Q: The target is a GntR C-terminal domain-containing protein from Halomonas: MIPQLVREIYAFRYSAEPVVAGLAALAAQAEDIDQLENAFAGMQSTAGSVDSRAEHAEYDVAFHDAAYRASHNLVWRQMGHLLRPSIMALVHRSQHRTDTLDDSLARHRQVLEAIRNRDVNAAENAAREVLRRTATDLGIVSQ

The starting design is an 80-residue minibinder: GRPNSPRGRARRRMKKILRQGIPVLEKLIKIFSLLAAILDGEATEAEKEILAFVPDPETLRQYAEEAKALLATFEALYAQ

The predicted pose of the binder on its target:
């Protein structure tokens, strides 16, 4: 159950989240940018300690939810809302990481900056790169 | 429309996204409903501790209803 659901959520996210990030680059308002920045700052502040890994995961999930919300598309905002508690539950069960958090932060910063800069293609590409590395960290075959 | 046109490629991309989202929503409905039932029932203290990060049963039922509504939307959009 859990491994199949993880793969299905990942496959959906890999296809959808680049589109969502591109829409966010077009539609984000100042409050949306603030929410993304706050989530990223939380990820950054919790990246340096093993004791903070659960908090870091919460900020990571919050960052992705904020991207869905920034799209201002009712379907995507609703999907992001429903995915958040499920991804949080799965992240609490999986705490293995194969990448440094500095590299992960750099990839998430690229998403944030592309959205701030209103660069649709950069936002799509940056979101895809985050998800490609997420597959490796979860032990799913990379695409 | 022509399947290889820009409009056709965008349509196929969206249909893939919707198709991938349907089983996710179906499983979320089941999981939210099951967790609500477990928390309403005679869950052990160990089970409650593992589930401490999940919402209360009424919120989980609301999530299940929201997921059902979104699933219907995905199915309708996919059928277009």
């Amino acid at each position: 159950m859990i491994p199949q659901l993880v793969r299905e959520i990942y496959a959906f996210r890999y296809s959808a989240e680049p589109v969502v990030a591109g829409l966010a680059a077009l539609a984000a308002q100042a409050e949306d940018i603030d929410q993304l920045e706050n989530a990223f700052a939380g990820m950054q502040s919790t990246a340096g300690s093993v004791d903070s890994r659960a908090e870091h995961a919460e900020y990571d999930v919050a960052f992705h939810d904020a991207a869905y919300r920034a799209s201002h598309n009712l379907v995507w905002r609703q999907m992001g809302h429903l995915l958040r508690p499920s991804i949080m539950a799965l992240v609490h069960r999986s705490q293995h990481r194969t990448d440094t958090l500095d590299d992960s932060l750099a990839r998430h910063r690229q998403v944030l900056e592309a959205i701030r800069n209103r660069d649709v293609n950069a936002a799509e590409n940056a979101a895809r790169e985050v998800l490609r590395r997420t597959a490796t960290d979860l032990g799913i075959v990379s695409q | 429309g022509r399947p290889n046109s820009p409009r056709g490629r965008a349509r196929r991309r969206m249909k893939k996204i919707l198709r991938q989202g349907i089983p996710v929503l179906e499983k979320l409905i089941k999981i939210f409903s099951l967790l609500a039932a477990i928390l309403d029932g005679e869950a052990t203290e160990a089970e409650k501790e593992i589930l401490a990060f999940v919402p209360d049963p009424e919120t989980l039922r609301q999530y299940a209803e929201e997921a059902k509504a979104l699933l219907a939307t995905f199915e309708a959009l996919y059928a277009q």

How does it sit?

A: Every structure and binding effect described here is computed, not measured. The binder's first helix lays I17 against target F12, S15, A16 and W76, while its R13 and K27 form salt bridges with target E124 and E8. The second helix sets F53 against target A89 and H92. The third brings Y63, E66, L70 and F74 alongside the target stretch from V75 to P85.

Q: Is binder mutation E66I predicted to be affinity-enhancing, affinity-reducing or affinity-neutral?

A: Strongly affinity-reducing, by prediction. E66 hydrogen-bonds to target H81, which isoleucine's side chain cannot do. The variant has no reliable bound structure, so the cause could be the lost bond or the new branched shape.

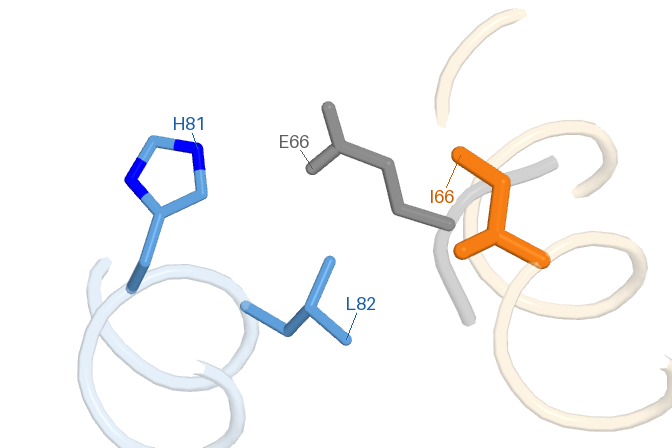
E66I near target H81 and L82, with the old side chain gray, the new one orange and target residues blue. Here and below, any dashes link polar atoms that lie close in one sampled model; the text follows the consensus of the predictions, so the two can differ.

Q: Is G21Q+E66L+F74L predicted to bind less well than the running best?

A: Yes, much weaker binding is predicted, with no dependable placement. Beforehand, binder G21 grazes target F12, E66 bonds to target H81, and F74 rests against target F12, V75 and M79. Glutamine may crowd the space glycine leaves, but no mutation can be blamed individually.

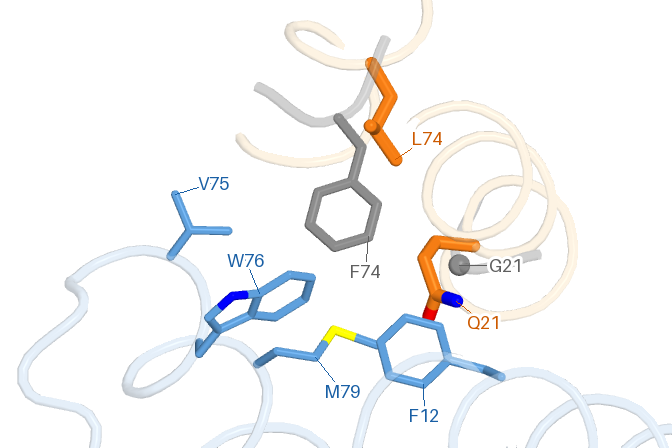
F74L and G21Q laid onto the earlier pose, near target F12, V75, W76 and M79.

Q: Is the binder improved by A67L?

A: It appears not; predicted binding worsens sharply. A67, in the third helix, just brushes target L82, and the variant finds no convincing fit. Leucine is plausibly too large for that gap.

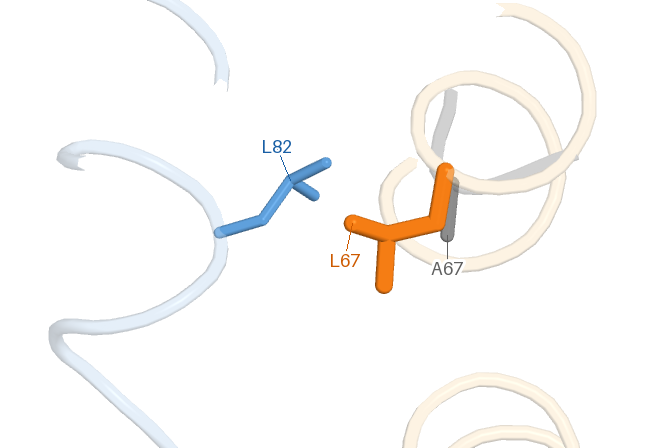
A67L laid onto the earlier pose, beside target L82.

Q: Does L70M leave modelled binding unchanged?

A: No, predicted binding goes down. Methionine keeps target Q78 and L82 but trades M79 for V75. Binder A67 gains target L82, while binder F53 loses target H92. Leucine's compact shape may suit this patch better than a longer, flexible chain.

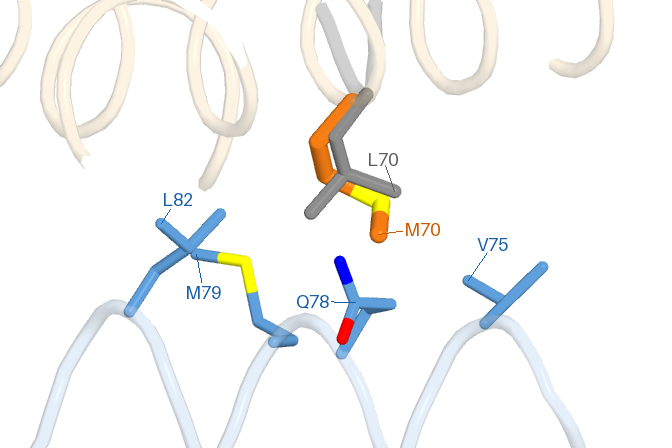
L70M among target V75, Q78, M79 and L82.

Q: After F53H, does computed binding go down?

A: No, it is predicted to rise, making this variant the running best. The smaller, more polar histidine gives up target A89 and H92 without finding a stable partner, and binder Y63 loses target P85. These losses do not explain the gain.

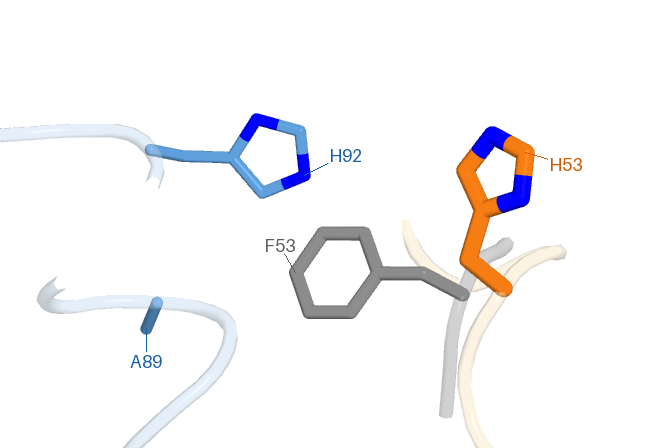
F53H near target A89 and H92.

Q: How would you categorise L60G+T73V+E75K?

A: Strongly affinity-enhancing, by prediction, and all three carry forward. Before and after, binder positions 60 and 75 lack lasting target contacts, and 73 only skims target V75. Elsewhere, binder F32 gains target P85, A46 reaches target P3, and E49 forms a salt bridge with target R93. The binder may be settling differently.

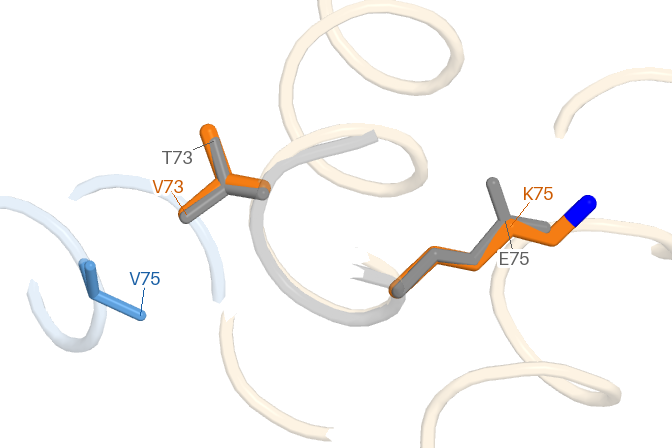
T73V and E75K, with target V75.

Q: Is the I50A variant predicted to bind less well?

A: Yes, far weaker binding is predicted. I50, in the second helix, nestles against target L5, P85 and S86, and alanine holds none of them. Binder A46 also loses target P3, and binder F74 loses target M79. Isoleucine's hydrophobic bulk probably anchors this helix.

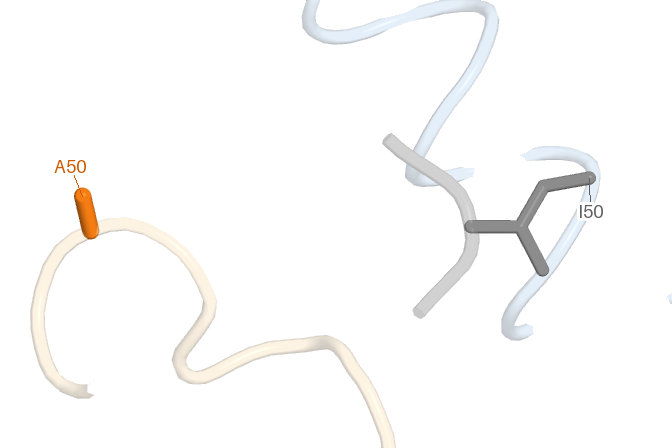
I50A, with the old binder laid onto the new pose.

Q: Is the binder improved by I17K+H53W+E66I?

A: It appears not; predicted binding falls steeply, leaving no trustworthy pose. In the running best, I17 occupies a largely nonpolar patch around target F12 and W76, H53 now meets target P85, M88 and A89, and E66 bonds to target Q78 and H81. A buried charge or an oversized ring could hurt, and E66I already fares badly alone.

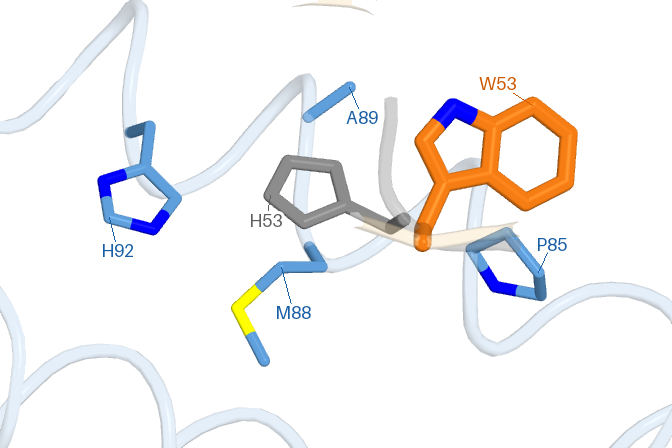
H53W laid onto the earlier pose, near target P85, M88, A89 and H92.

Q: Does I38G leave predicted binding unchanged?

A: No, computed binding goes up, and the mutation is kept. This binder loop position has no persistent target contact with either residue, and binder F32 loses target P85. Glycine might ease the turn, but the contacts offer no explanation.

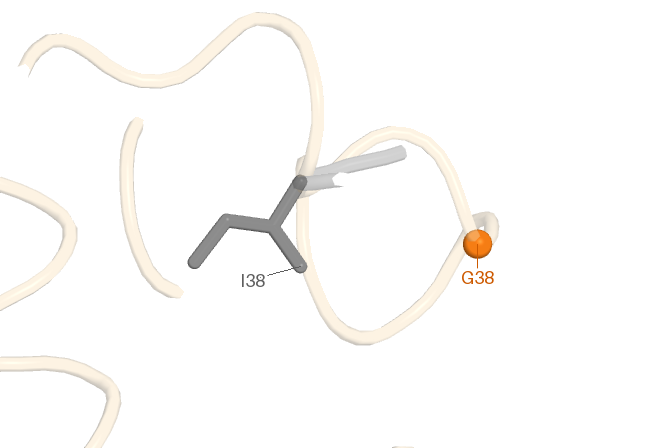
I38G, with the old binder laid onto the new pose.

Q: After I31V, does modelled binding drop?

A: No, it is predicted to stay about level. Shortening this first-helix side chain removes its contact with target L5, apparently at little cost. The running best keeps I31.

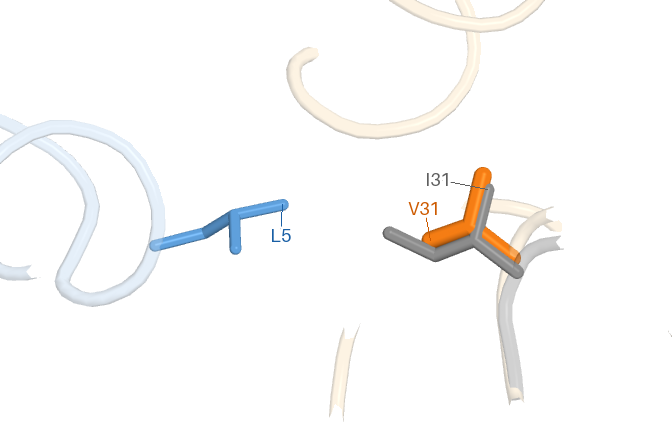
I31V beside target L5.

Q: Which category fits K27S+V73T+K75E?

A: Roughly affinity-neutral, by prediction, and it is not adopted. Serine loses the salt bridge to target E8 and only brushes target L5 and E8. The other two mutations restore starting residues without altering their contacts. That hints that L60G matters in the earlier gain, though no variant isolates it.

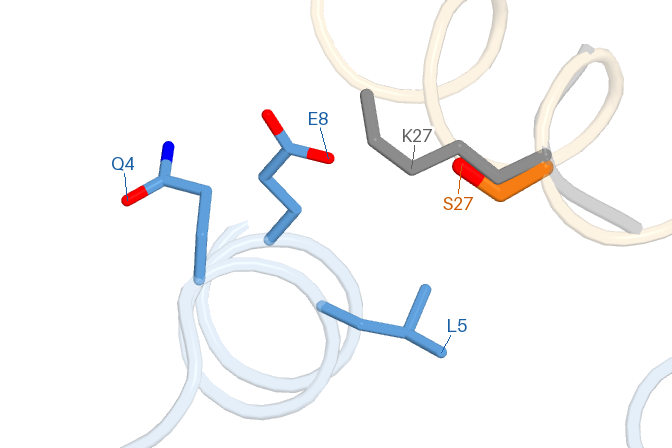
K27S near target Q4, L5 and E8.

Q: Is weaker binding predicted for R13K+E49L+Y63W?

A: No, comparable binding is predicted, and the running best stands. The salt bridges to target E124 and R93 disappear, as does packing against target V19. However, binder W63 adds a hydrogen bond to target H81 and contact with target P85, while binder F32 and A46 gain target P85 and L5. Gains may offset losses.

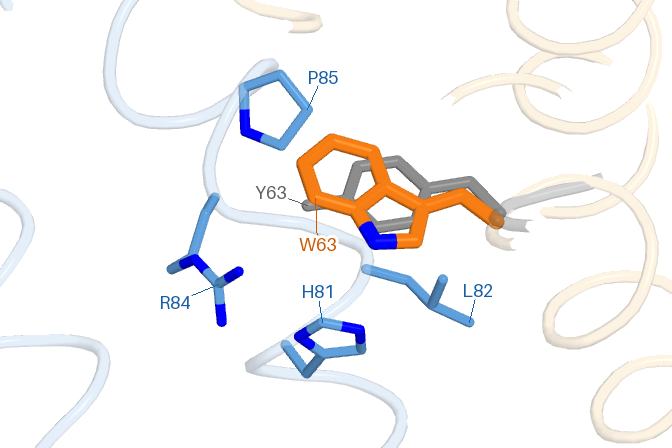
Y63W near target H81, L82, R84 and P85.

Q: Is the binder improved by F74L alone?

A: It appears not; predicted binding hardly changes, so F74 stays. Leucine keeps target M79 but loses F12 and V75, and binder E66 loses its bond to target Q78. Binder L70 picks up target V75, perhaps compensating for the missing ring.

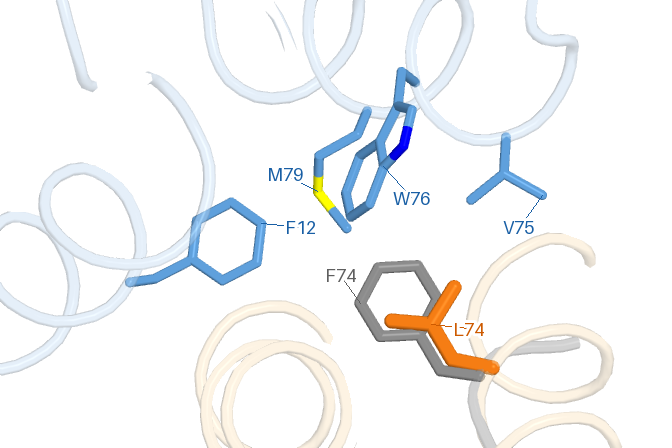
F74L near target F12, V75, W76 and M79.

Q: Does E66A leave computed binding unchanged?

A: Yes, essentially unchanged in the prediction, and E66 is retained. Alanine loses the hydrogen bonds to target Q78 and H81 but still meets L82, while binder Y63 and L70 gain target P85 and V75. The bonds thus look dispensable here. Isoleucine's earlier penalty may reflect its shape, although the surrounding design differs.

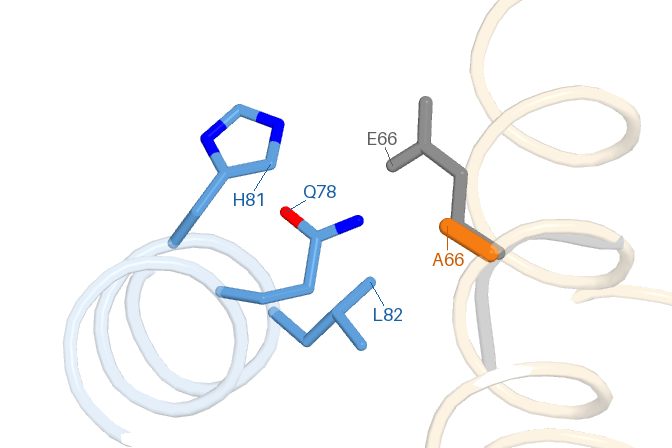
E66A near target Q78, H81 and L82.

Q: After E49R, does predicted binding go down?

A: No, modelled binding stays about level, and the mutation is not kept. A salt bridge with target R93 becomes a pairing of positive charges. Such tolerance suggests an exposed site where water screens the interaction.

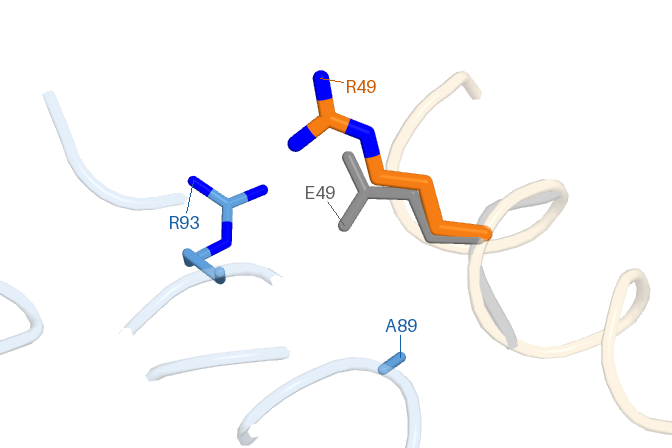
E49R near target A89 and R93.

Q: Is I31A predicted to be affinity-enhancing, affinity-reducing or affinity-neutral?

A: About affinity-neutral, as computed, so I31 remains. Like valine, alanine lets go of target L5, again suggesting that this contact contributes little.

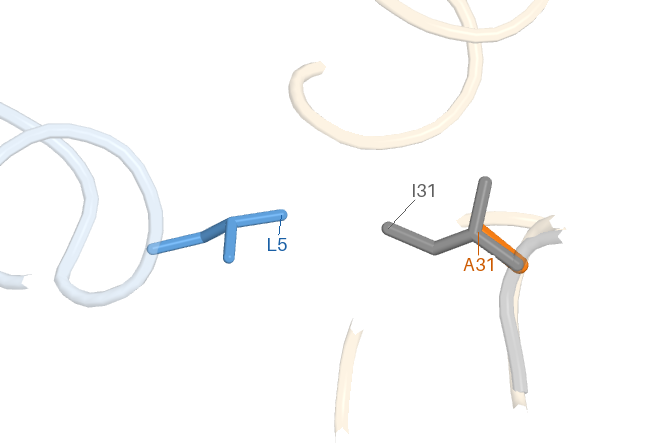
I31A beside target L5.

Q: Which design is best overall?

A: The one carrying I38G+F53H+L60G+T73V+E75K, predicted to bind far better than the start, with a confidently modelled interface: GRPNSPRGRARRRMKKILRQGIPVLEKLIKIFSLLAAGLDGEATEAEKEILAHVPDPETGRQYAEEAKALLAVFKALYAQ

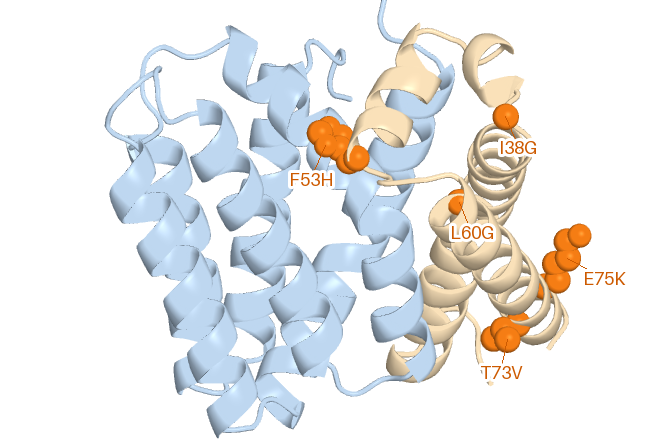
The final complex, with the target pale blue, the binder pale orange and side chains that differ from the start as orange spheres.

Q: What does this target want from a binder?

A: The predictions favor well-fitted hydrophobic side chains, most clearly isoleucine at binder position 50, against target L5, P85 and S86, and leucine at 70, against target Q78, M79 and L82. Binder I17 also looks central, though it is never changed alone. They prefer histidine over phenylalanine at binder position 53, glycine at 38, and L60G+T73V+E75K as a group, so residues with little target contact matter too.

Binder positions 31 and 74 tolerate smaller nonpolar residues, and the salt bridges appear replaceable. The predictions argue against alanine at 50, methionine at 70, leucine in place of the small A67, and isoleucine at 66, where glutamate or alanine serves.